The target is a DUF2147 domain-containing protein.

Target sequence: MIVSVKRIVRAAALFAATIATTTPSAANEPTGIWFDHTGRGAVEITDCGGALCGRIIWLKDAADNKTCGRQVIGNVKAVGAGKWDKGWIYDPEDDARYNVEITPMGGDRLKVMGYMGSKMLSETMTWRRAPADLKRCNA

Starting minibinder sequence: DRALDNFMTREEVRRFLVRVVERLMEHVVEKHGSLDPKVEERALGLIDEIEKEEDVDKMVKITIRAGYLLHNEGGLTFEDIDRVTKKVYAEQ

The predicted pose of the binder on its target:
Amino acid sequence: MIVSVKRIVRAAALFAATIATTTPSAANEPTGIWFDHTGRGAVEITDCGGALCGRIIWLKDAADNKTCGRQVIGNVKAVGAGKWDKGWIYDPEDDARYNVEITPMGGDRLKVMGYMGSKMLSETMTWRRAPADLKRCNA
Amino acid sequence: DRALDNFMTREEVRRFLVRVVERLMEHVVEKHGSLDPKVEERALGLIDEIEKEEDVDKMVKITIRAGYLLHNEGGLTFEDIDRVTKKVYAEQ
Repeated sequence: MIVSVKRIVRAAALFAATIATTTPSAANEPTGIWFDHTGRGAVEITDCGGALCGRIIWLKDAADNKTCGRQVIGNVKAVGAGKWDKGWIYDPEDDARYNVEITPMGGDRLKVMGYMGSKMLSETMTWRRAPADLKRCNA
Repeated sequence: DRALDNFMTREEVRRFLVRVVERLMEHVVEKHGSLDPKVEERALGLIDEIEKEEDVDKMVKITIRAGYLLHNEGGLTFEDIDRVTKKVYAEQ
């Protein structure tokens, strides 16, 4: 009879589970697009196999275009306490790789500390978060 | 975060950094039996730059360049450099 068919359709509506997705706050994540400390370039930091990698995606001066797409950060591992460490950063001007520690400082600031074996031999830079729609080089 | 900036005079930092480069050069010889004369000449040149520099942050940058030289061409690991640097600091 007509009543039995309507009751079957009712059961499907009761299992709409609300999947609570926790989206990490951009303010506390090292990933994203960052202007470097000089303002002449921007680096996109991404997850690469559970570590951080980074490549140049924007250059203020088009004459510097040769470095576009160059990987400048690699293998920076989470070490707890909001820090990422034991990876490398490459300086194209020096043609040299250094150790790097990366610490998000909230919202729009990233502490980037390059060091040579010992953190007593270090240089700390502050990078600023860039707009997500920043025009990418070679785009 | 750098102890160098908080508790040392400029001249104390200079002496420490020069001593670090000197001890790294000695460690190359201890580890590998010799230091390439061309690498030695370049490292000594970087020591001279530290001696003449008046800006502590620039002294540290020059020392980082010397560390990289001795890593890349002198065969020291990052761990070697960390250990030697900490030992020199403890001797101050």

All structures and binding effects described here are computed predictions, and none has been measured.

## Trial 1: Y89G

Problem: What happens when Y89G removes an aromatic side chain from helix 5 of the starting binder, the initial template?

Solution: Computed binding goes down. Binder Tyr89 rests against target Met120, whereas glycine makes no lasting target contact. Binder Phe16 comes to touch Met120, but apparently cannot make up for the missing ring. The template keeps Tyr89.

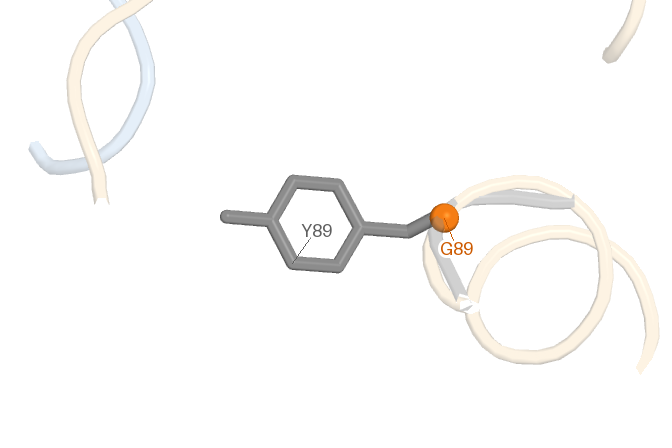
Y89G, with the old binder overlaid on the new pose; close-ups show the old side chain in gray, the new in orange and target residues in blue, though none is near enough to appear here. In every panel, a dashed line is a polar contact in that particular model; the text follows the consensus of the predictions, so the two can differ.

## Trial 2: D5L

Problem: D5L trades a negative charge in binder helix 1 for a hydrophobic side chain. How does the design fare?

Solution: The result is a large predicted gain. Binder Asp5 has no stable contact with the target, and Leu5 only grazes target Met120, but the neighboring Leu4 now settles against that methionine. Nonpolar surroundings may suit Met120 better than a carboxylate does, although these modest changes do not fully explain so large an effect. D5L enters the template.

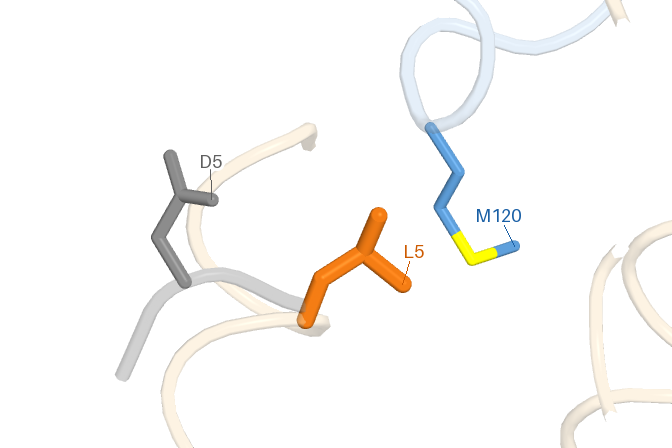
D5L beside target Met120, with the old binder overlaid on the new pose.

## Trial 3: T63M

Problem: What does the longer side chain of T63M do in binder helix 4?

Solution: The mutation is predicted to be damaging. Threonine and methionine both lie against target Leu121, so the added length reaches no new partner. The spot may suit a compact residue, but the contacts alone do not explain the loss. Thr63 stays.

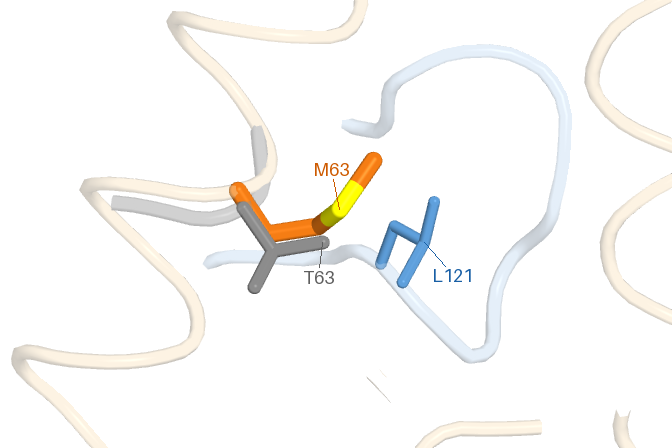
T63M next to target Leu121.

## Trial 4: R65K

Problem: R65K exchanges one positive side chain for another in binder helix 4. Does it matter?

Solution: Computed binding is essentially unchanged. Neither arginine nor lysine holds a steady target contact in this template, so there is probably little to gain or lose. The template retains Arg65.

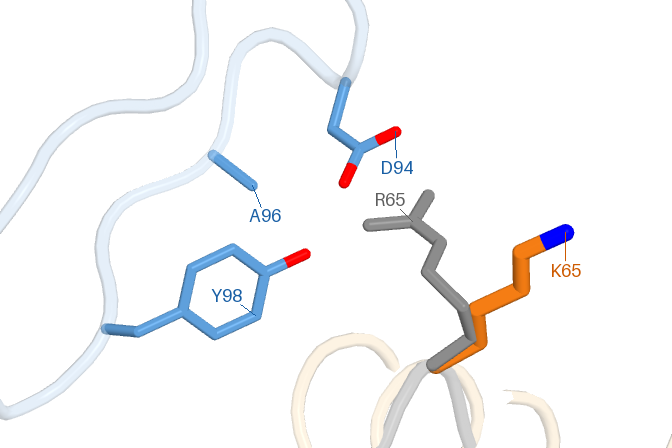
R65K with target Asp94, Ala96 and Tyr98.

## Trial 5: R2L

Problem: How does the design respond to R2L, a hydrophobic replacement at the start of binder helix 1?

Solution: It shows a predicted loss. Binder Arg2 makes a backbone-to-backbone hydrogen bond with target Lys119 and also bonds to the backbone of target Ser122. Leu2 keeps neither bond and merely brushes those residues and Met120. The lost polar attachment is the likely cause, and Arg2 remains.

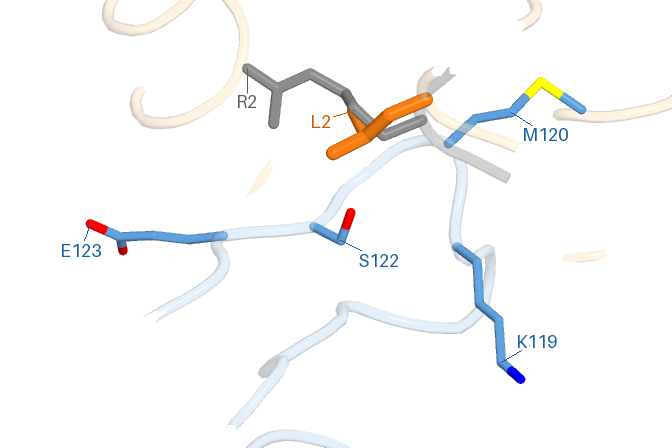
R2L with target Lys119, Met120, Ser122 and Glu123.

## Trial 6: G67L

Problem: G67L adds a side chain where binder helix 4 has none. What follows?

Solution: Computed binding drops sharply. Binder Gly67 only skims target Met116, while leucine presses on both Met116 and Leu121. Meanwhile, binder Ile64 loses target Met116, and binder Thr85 loses target Met120. The leucine seems to act as a wedge, making its own contacts at the expense of the surrounding fit. Gly67 is kept.

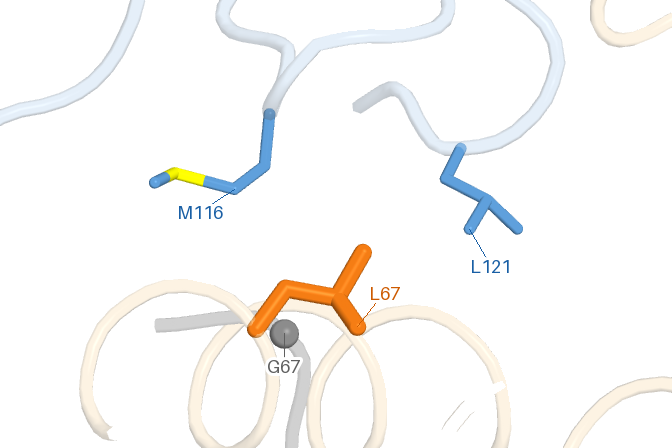
G67L beside target Met116 and Leu121.

## Trial 7: D82L

Problem: What comes of D82L, which replaces an acidic residue with leucine in binder helix 5?

Solution: This mutation is predicted to be damaging. Either residue sits against Gly117 and Ser118 in a target loop, but with leucine, target Met120 loses binder Thr85 and meets binder Phe16. Backbone groups and a serine hydroxyl plausibly favor a polar neighbor. Asp82 stays in the template.

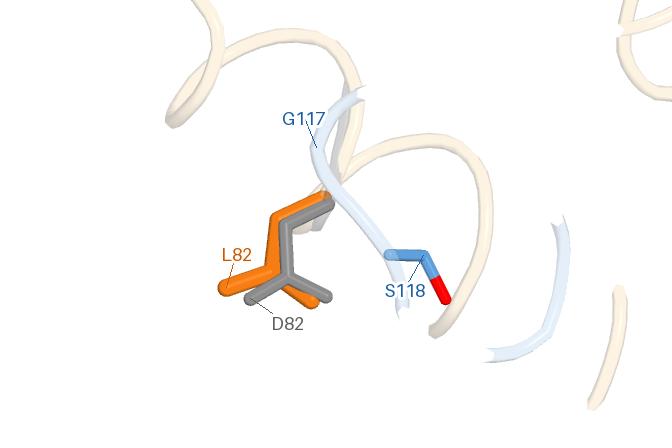
D82L with target Gly117 and Ser118.

## Trial 8: L4K

Problem: L4K puts a positive charge in binder helix 1. What is the effect?

Solution: The mutation is predicted to be tolerated, with no clear change. Lysine leans on target Met120 just as leucine does, presumably through the hydrocarbon stretch of its side chain. The template continues with Leu4.

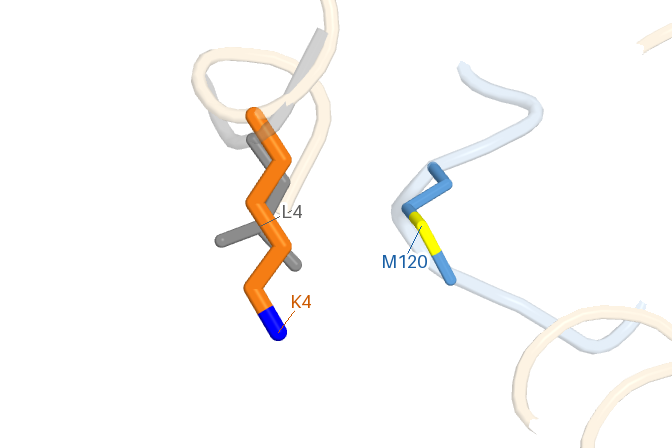
L4K next to target Met120.

## Trial 9: I64M

Problem: I64M swaps a branched side chain in binder helix 4 for a longer, flexible one. How does it compare?

Solution: Computed binding goes up. Binder Ile64 touches target Tyr98, Met116, Leu121 and Ser122, and Met64 keeps them all while reaching Tyr115 and Glu123. Binder Lys61 gains salt bridges to target Asp91 and Asp94, and binder Arg65 meets Asp94, although binder Tyr68 loses target Met116. Methionine probably follows the shape of this site more closely, letting nearby charges pair. I64M joins D5L in the template.

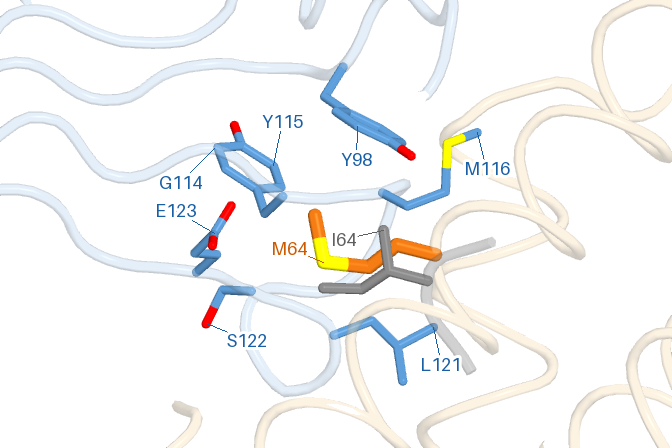
I64M among target Tyr98, Tyr115, Met116, Leu121, Ser122 and Glu123.

## Trial 10: F78E

Problem: What if F78E replaces an aromatic ring in binder helix 5 with a carboxylate?

Solution: Computed binding holds about level. Binder Phe78 lies against target Asn99, Met116 and Gly117, whereas Glu78 keeps only Asn99 and hydrogen-bonds to it. Binder Tyr68 also regains Met116, and binder Asp82 forms a hydrogen bond with target Ser118. These interactions may offset the lost packing. The mutation is not carried forward.

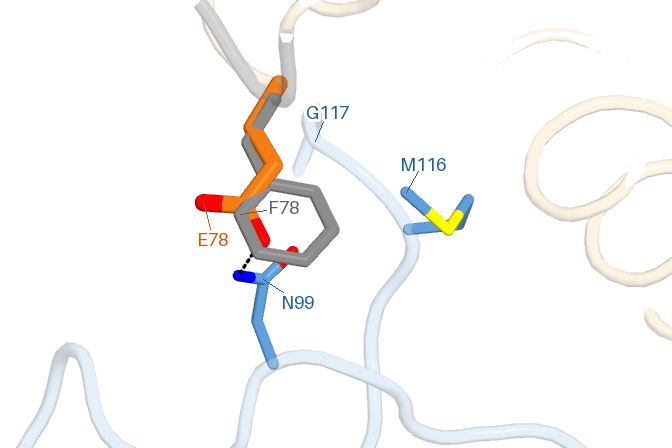
F78E with target Asn99, Met116 and Gly117.

## Trial 11: T85R

Problem: How does a long, charged side chain behave in binder helix 5 with T85R?

Solution: There is no clear predicted gain or loss. Arginine preserves threonine's contacts with target Ser118, Met120 and Leu121 and adds a hydrogen bond to Ser118. Binder Leu5 and Phe16 settle against Met120, and binder Tyr68 against target Met116. In exchange, binder Arg2 loses its backbone bond to target Lys119, and binder Ile81 and Lys86 part from target Gly117 and Met120, respectively. The changes appear to cancel, and Thr85 stays.

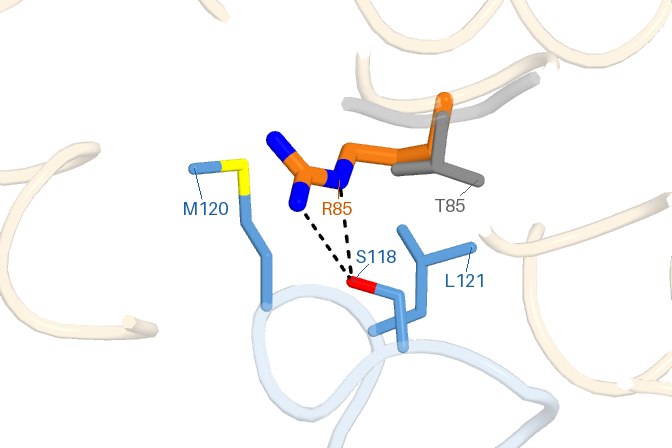
T85R with target Ser118, Met120 and Leu121.

## Trial 12: R65K

Problem: What does R65K do in binder helix 4 now that the template carries Met64?

Solution: It is again predicted to be neutral. Binder Arg65 now touches target Asp94, and lysine does the same, while binder Lys61 picks up target Tyr98. Either positive side chain seems to suit this acidic neighbor. Arg65 is retained.

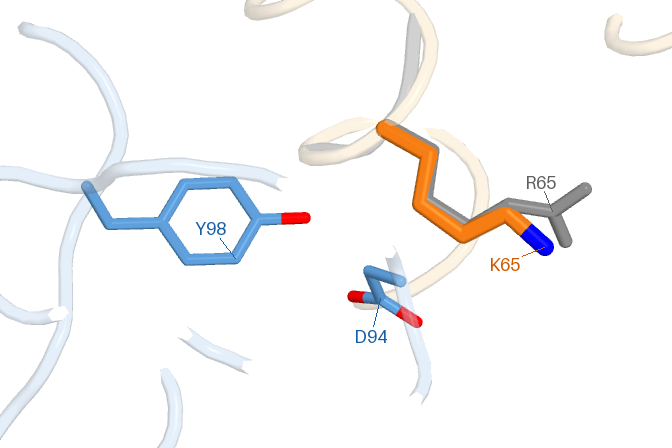
R65K beside target Asp94 and Tyr98.

## Trial 13: F78K

Problem: F78K puts a positive charge in place of the phenylalanine in binder helix 5. What results?

Solution: Computed binding scarcely moves. Lysine gives up target Gly117, keeps Asn99 and Met116, and hydrogen-bonds to the backbone of target Arg97. Binder Tyr68 regains Met116. As with glutamate, a polar bond may compensate for part of the ring's packing. The template keeps Phe78.

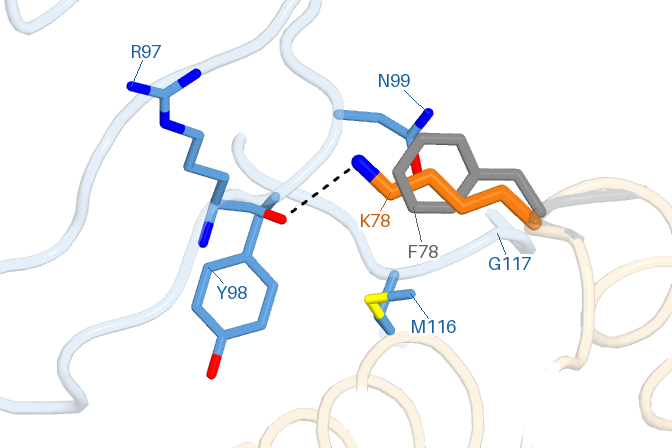
F78K with target Arg97, Tyr98, Asn99, Met116 and Gly117.

## Trial 14: R2Q

Problem: What happens when R2Q places a neutral, polar residue at the start of binder helix 1?

Solution: Glutamine is predicted to be tolerated, on a par with arginine. It preserves the hydrogen bonds to the backbone of target Lys119 and Ser122, and binder Tyr68 picks up target Met116. Taken with R2L, this suggests that the bonds matter more than the charge. Arg2 remains.

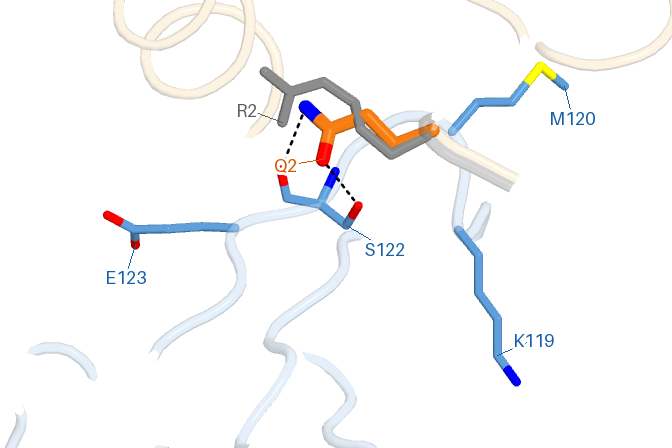
R2Q with target Lys119, Met120, Ser122 and Glu123.

## Trial 15: M64Y

Problem: M64Y introduces an aromatic ring and a hydroxyl in binder helix 4. How does the design respond?

Solution: The predicted loss is large. Tyrosine keeps most of methionine's partners and hydrogen-bonds to target Glu123, while binder Tyr68 regains target Met116. However, contact with target Tyr115 disappears, as do the salt bridges from binder Lys61 to target Asp91 and Asp94. A rigid ring probably fits less well than either methionine or isoleucine and disturbs the neighboring charge pairs. Met64 stays.

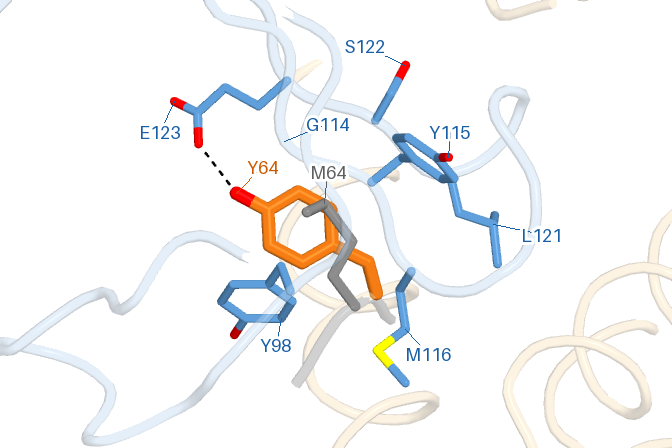
M64Y among target Tyr98, Tyr115, Met116, Leu121, Ser122 and Glu123.

## Trial 16: D1M

Problem: What is the effect of D1M, in the loop at the binder's amino terminus?

Solution: Computed binding stays about the same. Binder Asp1 only grazes target Lys119 and Met120, whereas methionine rests against both, and binder Asp82 gains a hydrogen bond to target Ser118. The added contacts bring no clear benefit, perhaps because a chain end is mobile. The template keeps Asp1.

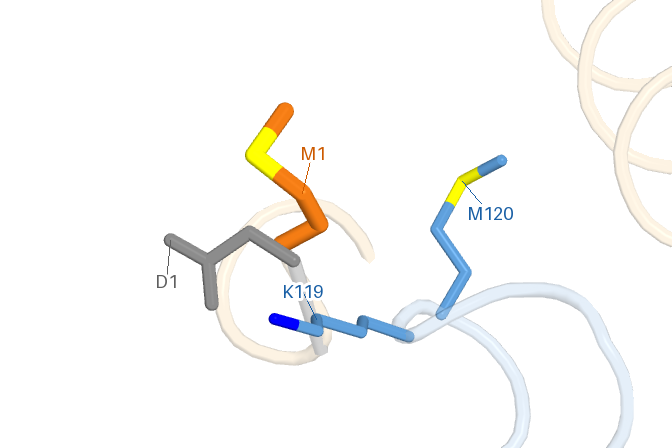
D1M beside target Lys119 and Met120.

## The resulting design

The best design is D5L+I64M, with a confidently modelled interface and a large predicted gain over the start.

Final sequence: DRALLNFMTREEVRRFLVRVVERLMEHVVEKHGSLDPKVEERALGLIDEIEKEEDVDKMVKITMRAGYLLHNEGGLTFEDIDRVTKKVYAEQ

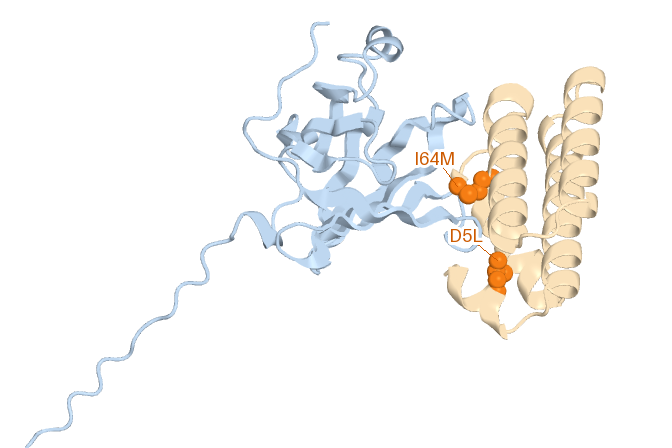
The whole final complex, with the target in pale blue, the binder in pale orange and the D5L+I64M side chains as orange spheres.

## What this target wants

The predictions favor a binder that covers the target's loop from Met116 to Leu121 and the strands beside it. At the center, binder position 64 does best with flexible, hydrophobic methionine, while binder Lys61 pairs with target Asp91, Asp94 and Glu123. Around target Met120, the favored binder residues are leucine over aspartate at 5, tyrosine over glycine at 89, and a side chain with a hydrocarbon stretch at 4. Position 2 suits a polar residue that preserves the hydrogen bonds to the target backbone.

Binder positions 1, 65, 78 and 85 accept the alternatives tried with little predicted change. The predictions argue most strongly against bulk at 67 and tyrosine at 64, and also against methionine at 63 and leucine at 2 or 82. Added contacts appear to help only when the surrounding fit survives.